Stepwise replacements in a nanobody against an EthD domain-containing protein

The target was an EthD domain-containing protein from Halobacteria, possibly a single domain of the full protein.

Target sequence: MRELTVAFEKRDDLTTAELRDYYHETHAPLVSELPNLVGYEVTFPADPDQSPYDGVARLRFPDADAMSEAMATEVATEMQADATAFADTETMVQVVGETTDLLE

Starting nanobody, numbered sequentially along the chain: QVQLAESGGGLVQAGGSLRLSCAASGRSLKVLQMGWFRQAPGKERDFVAGINVFVSITYYADSVKGRFTITRDNYKNTLYLQMDSLKPEDTAVYYCKGTYVNVRTSEIPDVWGQGTLVTVSS

Computed backbone of the complex, before any changes:
């Protein structure tokens, strides 16, 4: 499985509640339109004031070719642009790689 | 505003190579995607190769896979297309394209270069 993991900080002008509402109501439905997506999860911190990030998203694809096809689409462009509505895109970090389940 | 300028086009014999460059200049918007397109005489503009800048993932039209390589130098703000094993059907005007987001307005402008001619003789 190929995975994109993204950690983001919210925009300074949003509350935590506004971020989470926007993410669930607008951003996540847009990301869910990506082709070849087989997993999509977000983690919000239990204690936002003590967390360096306001969310961590994980997008999973069957393989590298499936991810590359998805990232070439207009949906990918739209979801990346939509991140500016809730996240500080200057501080976002990402990892692309293979996810290993270590409790097997 | 971002401006794109292509260079590196020219005349080459079949089986040869060329490297196209696309330099970005002007006010910085956040780049989302960059790519190369081409238009042969009498045909529509076709996708050649692209890169999703955020994840650094490259993708190619089937007709150029294994022969063309897209790369980006973040330091120089320059996109490249290395074209190897060129064929007469690769003859076209090649255009650089960038898709950006304006973080203040949420607009997603596309920016196109002026094009550079590649001619592959048999």
């Amino acid at each position: 499985m190929r995975e994109l993991t993204v950690a983001f900080e919210k925009r300074d002008d949003l509350t935590t509640a506004e971020l989470r509402d926007y993410y669930h109501e607008t951003h996540a439905p847009l990301v869910s339109e990506l082709p070849n997506l087989v997993g999509y999860e977000v983690t919000f911190p239990a204690d936002p004031d003590q967390s360096p990030y306001d969310g961590v998203a994980r997008l999973r694809f069957p393989d590298a070719d499936a991810m590359s096809e998805a990232m070439a689409t207009e949906v990918a462009t739209e979801m990346q642009a939509d991140a500016t509505a809730f996240a500080d895109t200057e501080t976002m970090v990402q990892v692309v790689g293979e996810t290993t389940d270590l409790l097997e | 505003q971002v401006q794109l300028a292509e260079s590196g086009g020219g005349l080459v014999q079949a089986g040869g190579s060329l490297r196209l460059s696309c330099a970005a200049s002007g006010r910085s918007l956040k780049v989302l995607q960059m790519g190369w397109f081409r238009q042969a005489p009498g045909k529509e503009r076709d996708f050649v190769a692209g890169i999703n800048v955020f994840v650094s993932i490259t993708y190619y039209a089937d007709s150029v896979k294994g022969r063309f390589t897209i790369t980006r130098d973040n330091y120089k703000n320059t996109l490249y297309l290395q074209m190897d094993s060129l064929k007469p059907e690769d003859t076209a005007v090649y255009y650089c394209k960038g898709t950006y987001v304006n973080v203040r307005t949420s607009e997603i402008p596309d920016v196109w270069g002026q094009g550079t001619l590649v001619t592959v003789s048999s």

All structures and effects on binding described here were computed predictions, and none was measured.

The first step applied Q33N/Y59M to the starting nanobody, the initial parent. In CDR1, Q33 hydrogen-bonded to the target's T77 and the backbone of M71, while Y59 in CDR2 rested against target A72. The variant ranked far lower and had no reliable binding pose, so the parent was kept. Asparagine may have been too short to bridge the same partners, and methionine lacked the flat ring, but the two effects could not be separated.

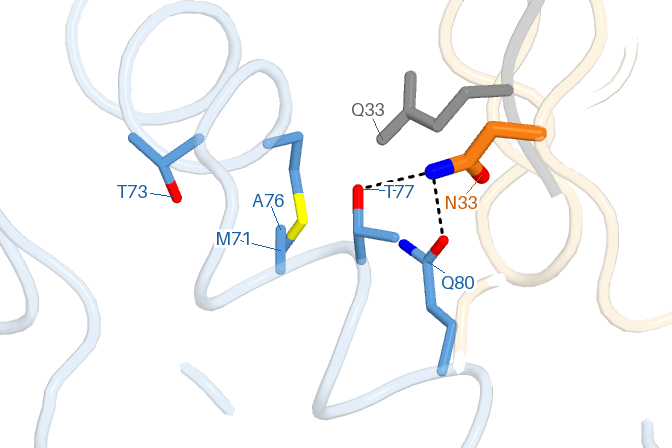
Q33N near target M71, T77 and Q80, with the old side chain in gray, the new one in orange and target residues in blue. Only one of the repeated predictions is pictured each time, with dashes for its possible hydrogen bonds; the text follows the consensus of the predictions, so the two can differ.

Step 2 was N52S/I108L. N52 in CDR2 lay against target M71 and hydrogen-bonded to its backbone and to Q80; I108 in CDR3 touched target A81. This pair ranked far below the parent, with no dependable placement on the target. Serine probably could not reach both partners of the asparagine amide.

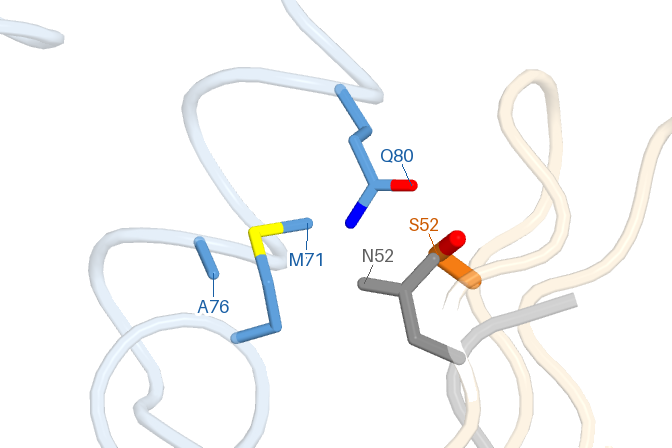
N52S beside target M71, A76 and Q80.

In step 3, I108L was combined with a CDR1 replacement, giving L32D/I108L. L32 sat against Q80 and A81 on a target helix, with I108 also meeting A81. The ranking fell far below the parent's, and the complex could not be modelled with confidence. Burying a carboxylate where leucine had covered an alanine was a plausible cost.

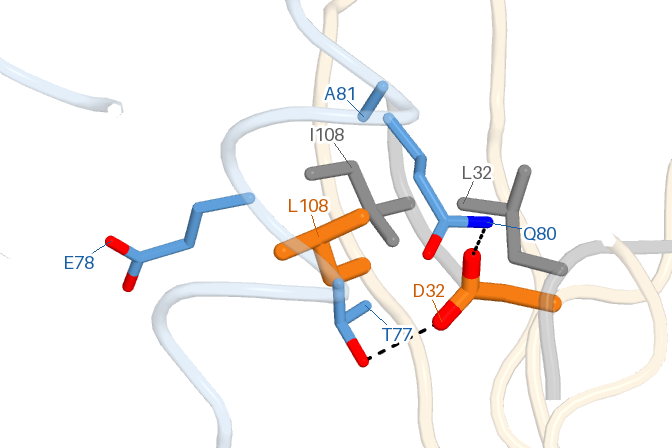
L32D/I108L with target T77, E78, Q80 and A81.

Step 4 introduced F54M/S106T. F54 in CDR2 contacted target V6, M92 and Q94, and its backbone hydrogen-bonded to Q94; S106 in CDR3 had no persistent partner. The design ranked higher and became the parent. M54 lay against target Q80 instead, T106 remained free, and the nanobody's I57 gained contact with target M71. A flexible methionine may have let CDR2 settle closer to the helices, although neither replacement was tested alone.

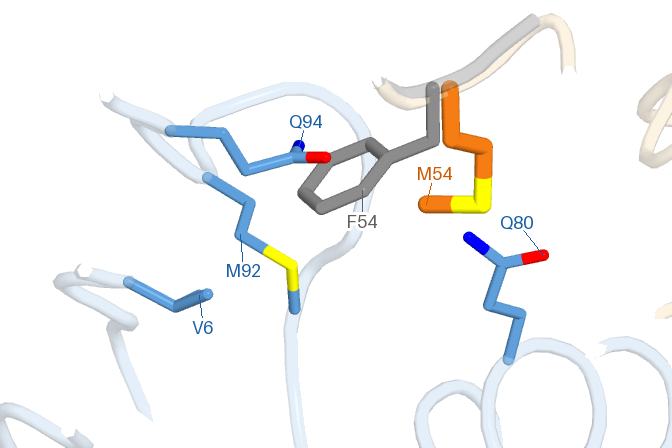
F54M among target V6, Q80, M92 and Q94.

Y59I/V101T followed in step 5. Y59 covered target A72, and V101 in CDR3 fitted against target A81 and T84. The result ranked far lower, without a credible pose. Threonine kept the shape of valine but put a hydroxyl into a largely nonpolar contact, while isoleucine removed the ring at 59; either could have been responsible.

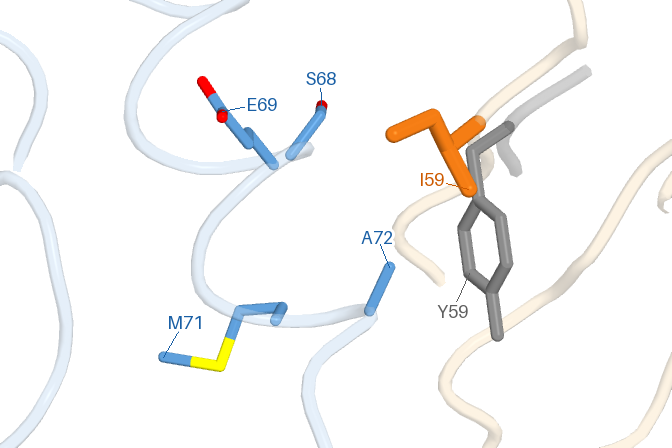
Y59I near target S68, E69, M71 and A72.

Step 6 made the single replacement P109V, at a CDR3 position with no consistent target contact. It ranked higher and was carried forward. V109 also stayed clear of the target, but the nanobody's T106 now reached target A85, and I108 reached E78. The benefit therefore appeared indirect: releasing the backbone constraint of proline may have helped the loop lie along the helix.

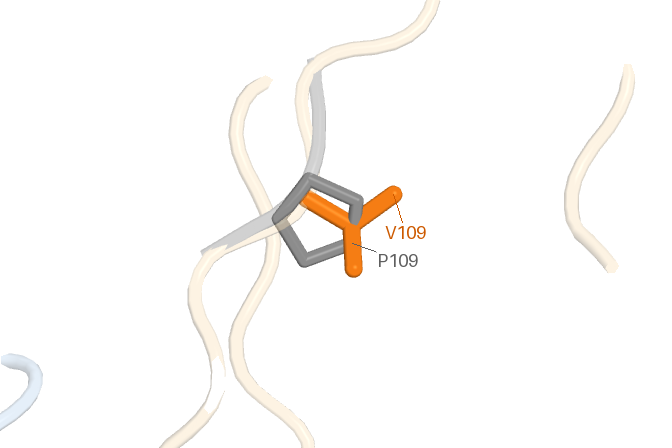
P109V, with no target residue close enough to be drawn.

Step 7 tested Q33K/I108L. Q33 hydrogen-bonded to target T77 and the M71 backbone, and I108 by then touched T77, E78 and A81. Ranking above the parent, this variant replaced it. K33 formed a salt bridge with target E74 while hydrogen-bonding to and lying against T77, and L108 retained T77 and A81. Elsewhere in the nanobody, Y59 gained contact with target S68 and hydrogen bonds to the S68 and A72 backbones, while N52 lost its packing against M71. The new charge pair was a likely contributor, though the leucine may have shared the credit. Its presence here also suggested that N52S and L32D had driven the losses in steps 2 and 3.

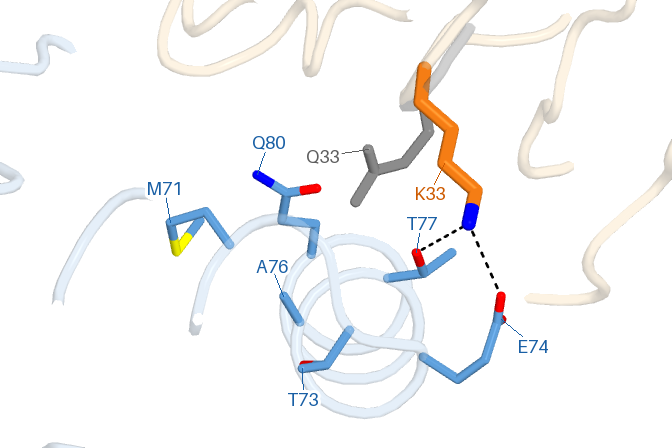
Q33K with target M71, E74, T77 and Q80.

Step 8 comprised T106R/V109P. T106 rested on target T84 and A85, whereas V109 had no lasting contact. The variant ranked lower and was set aside. R106 made a salt bridge with target D82, hydrogen-bonded to Y22 and touched A85, but the nanobody's L108 lost target T77. Because step 6 had favored valine, restoring proline may have outweighed any value in the new polar contacts.

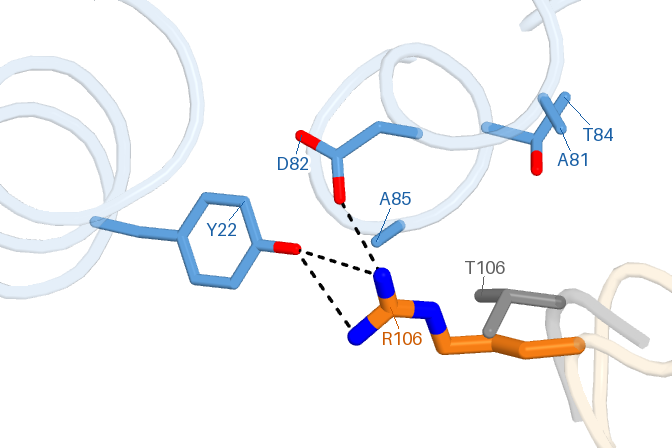
T106R near target Y22, D82, T84 and A85.

In step 9 the replacements were L32H/Y59N. L32 covered target Q80 and A81, and Y59 lay across S68 and A72, hydrogen-bonding to both backbones. No trustworthy pose emerged for this design, which ranked far lower. Both positions had traded nonpolar surface for more polar groups, which probably suited these shallow helical patches poorly.

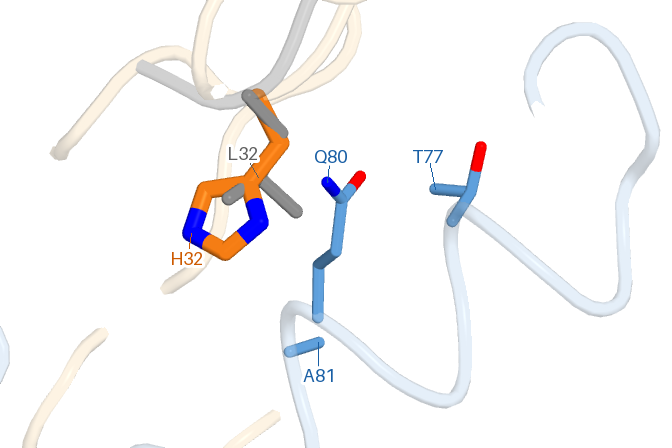
L32H beside target T77, Q80 and A81.

Step 10 brought K30S/N52Y. K30 in CDR1 paired with the charge of E90 and hydrogen-bonded to the T89 backbone in a target loop, while N52 bonded to target Q80 and the M71 backbone. The pair ranked far beneath the parent, and its placement was uncertain. Serine could not supply the salt bridge, and tyrosine was probably too bulky at 52. Together with step 2, this pointed to a site suited to the size and bonding pattern of asparagine.

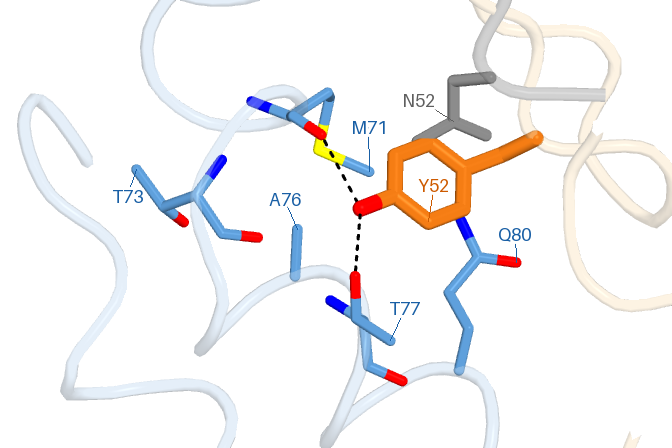
N52Y among target M71, A76, T77 and Q80.

Step 11, K30H/K33N, replaced the lysines paired with target E90 and E74, which also hydrogen-bonded to the T89 backbone and T77, respectively. It ranked far lower. H30 only grazed T89, and N33 kept just the hydrogen bond to T77. The nanobody's Y59 lost target S68 and its backbone hydrogen bonds, although M54 gained contact with target Q94. Shorter, largely uncharged side chains could not reproduce the salt bridges, which likely explained much of the decline.

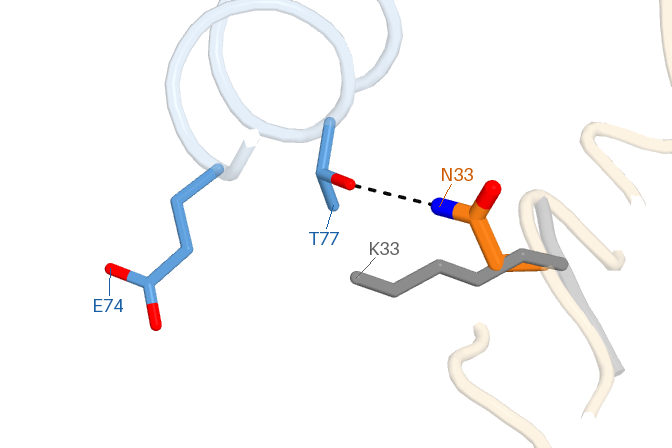
K33N with target E74 and T77.

Step 12 changed neighboring CDR3 residues with V101I/N102L. V101 sat on target A81 and T84, and N102 only brushed T84. The parent ranked far higher than this variant. I101 kept the contacts of valine, and L102 found no stable partner. Along the loop, V103 lost target T84, T106 moved from T84 and A85 to A81, and the T105 backbone gained a hydrogen bond to T84. The added bulk seemed to have shifted CDR3 into a poorer fit.

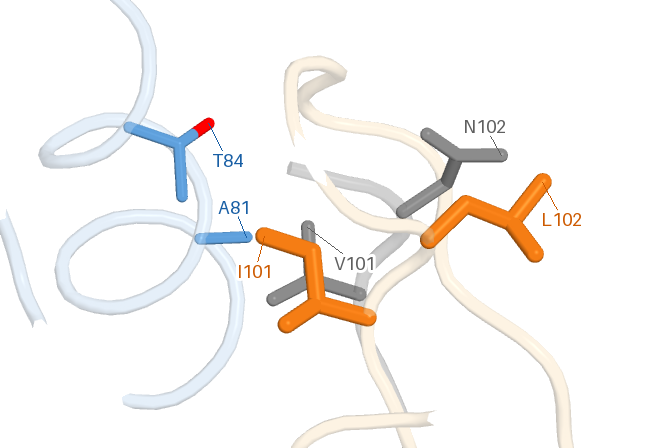
V101I/N102L near target A81 and T84.

K33Q/T106H made up step 13. K33 engaged target E74 and T77, and T106 lay on T84 and A85. This combination ranked lower. Q33 held T77 and recovered the hydrogen bond to the M71 backbone, N52 again packed against M71, and H106 added a hydrogen bond to T84. However, the E74 salt bridge disappeared, as did the backbone hydrogen bonds and S68 contact of the nanobody's Y59. Those Y59 contacts had arrived with K33 and were lost in both steps that removed it, suggesting that the lysine helped set the orientation of the binder.

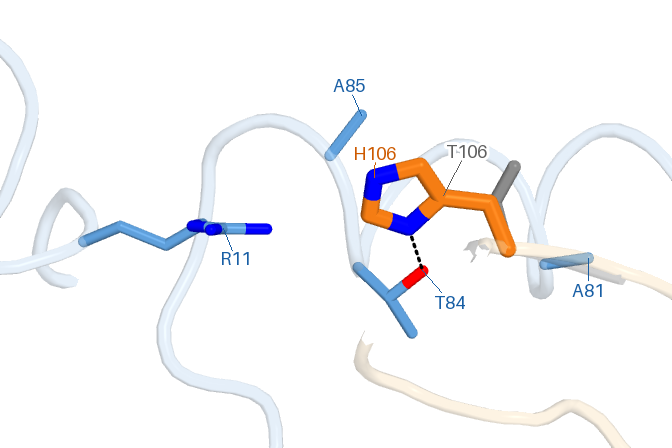
T106H with target R11, A81, T84 and A85.

Step 14 was Y59F/L108F. Y59 contacted target S68 and A72 and bonded to their backbones, while L108 met T77 and A81. The design ranked far lower. F59 touched only A72, and F108 spread across T77, E78 and A81. Loss of the tyrosine hydroxyl offered a straightforward explanation, but a poor fit of the larger ring at 108 was also possible.

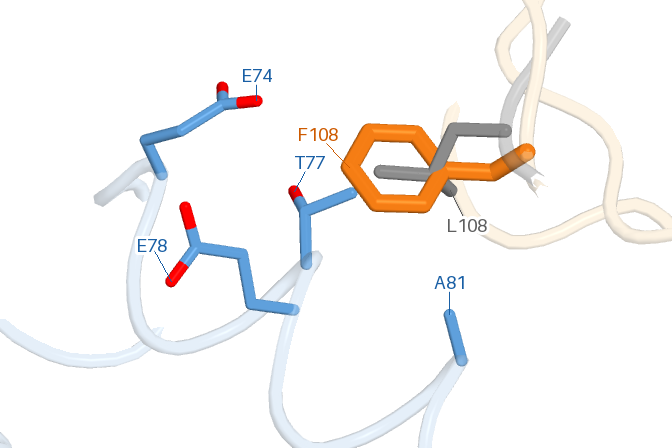
L108F beside target E74, T77, E78 and A81.

For step 15, L32G/Y59V altered the leucine on target Q80 and A81 and the tyrosine on S68 and A72. The variant fell far down the ranking and yielded no convincing pose. Glycine removed one side chain entirely and valine greatly shortened the other, presumably leaving both patches uncovered.

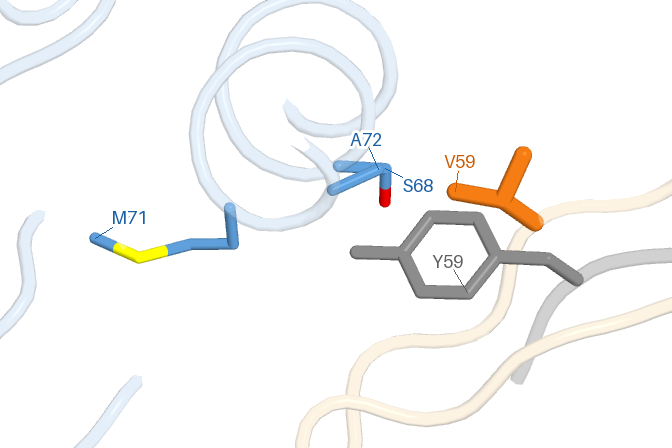
Y59V near target S68, M71 and A72.

Step 16 examined V101I alone, at the position facing target A81 and T84. It ranked lower than the parent. I101 touched the same residues, but the nanobody's T106 lost target T84, so even one extra carbon appeared to disturb the loop. The drop was smaller than in step 12, implying that N102L had added to the loss there.

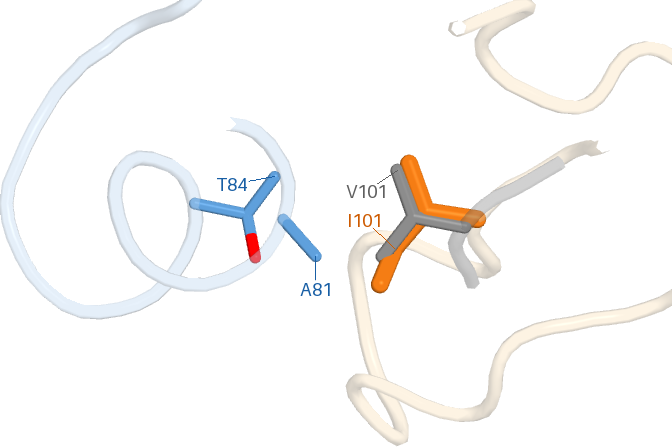
V101I with target A81 and T84.

Step 17 applied L32P/V101G. Both original side chains met target A81, with L32 also touching Q80 and V101 touching T84. The variant ranked far lower and could not be placed reliably. Much of the nonpolar cover around A81 was probably lost, and proline and glycine may also have altered the loop backbones.

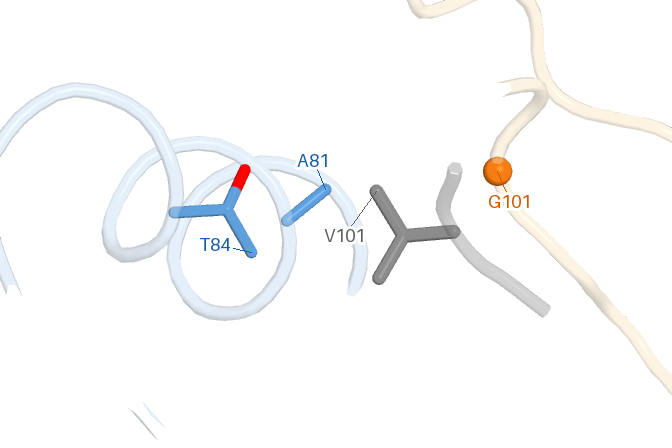
V101G near target A81 and T84, with the variant superimposed on the parent's pose.

The best design was the one from step 7, carrying Q33K/F54M/S106T/I108L/P109V. It ranked far higher than the starting nanobody, and its interface was predicted with confidence.

Final sequence: QVQLAESGGGLVQAGGSLRLSCAASGRSLKVLKMGWFRQAPGKERDFVAGINVMVSITYYADSVKGRFTITRDNYKNTLYLQMDSLKPEDTAVYYCKGTYVNVRTTELVDVWGQGTLVTVSS

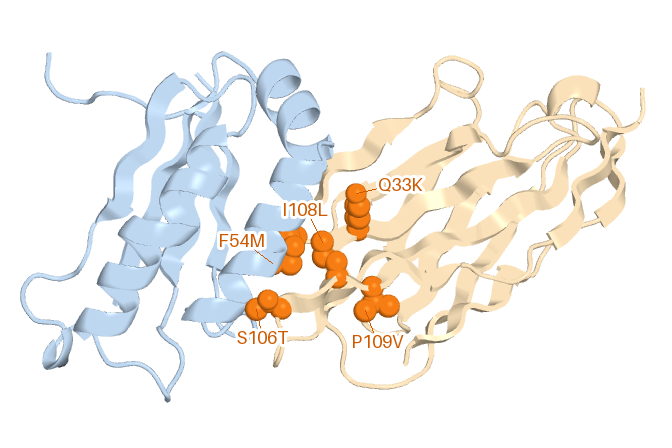
The whole final complex, with the target in pale blue, the nanobody in pale orange and side chains that differ from the start as orange spheres.

Overall, the predictions favored a binder that covered the target's helices with well-fitted nonpolar side chains and reached its nearby acidic residues with long, positive ones. On the nanobody, L32, V101 and L108 surrounded target A81, with V103 and T106 extending the contact to T84 and A85. K33 paired with target E74 and K30 with E90. In CDR2, the compact amide of N52 bridged target M71 and Q80, and Y59 offered both a ring and a hydroxyl to S68 and A72. M54 lay on target Q80, V55 on L4 and M71, and I57 on M67, S68 and M71.

The predictions disfavored proline relative to valine at binder position 109, and isoleucine relative to valine at 101. Lower rankings also accompanied polar residues, glycine or proline at 32, threonine or glycine at 101, leucine at 102, and every tested departure from N52, Y59 or the two lysines. Larger residues at 106 and 108 made new contacts, but the designs carrying them ranked lower too. Apart from P109V and V101I, these preferences came from paired replacements and were correspondingly less certain.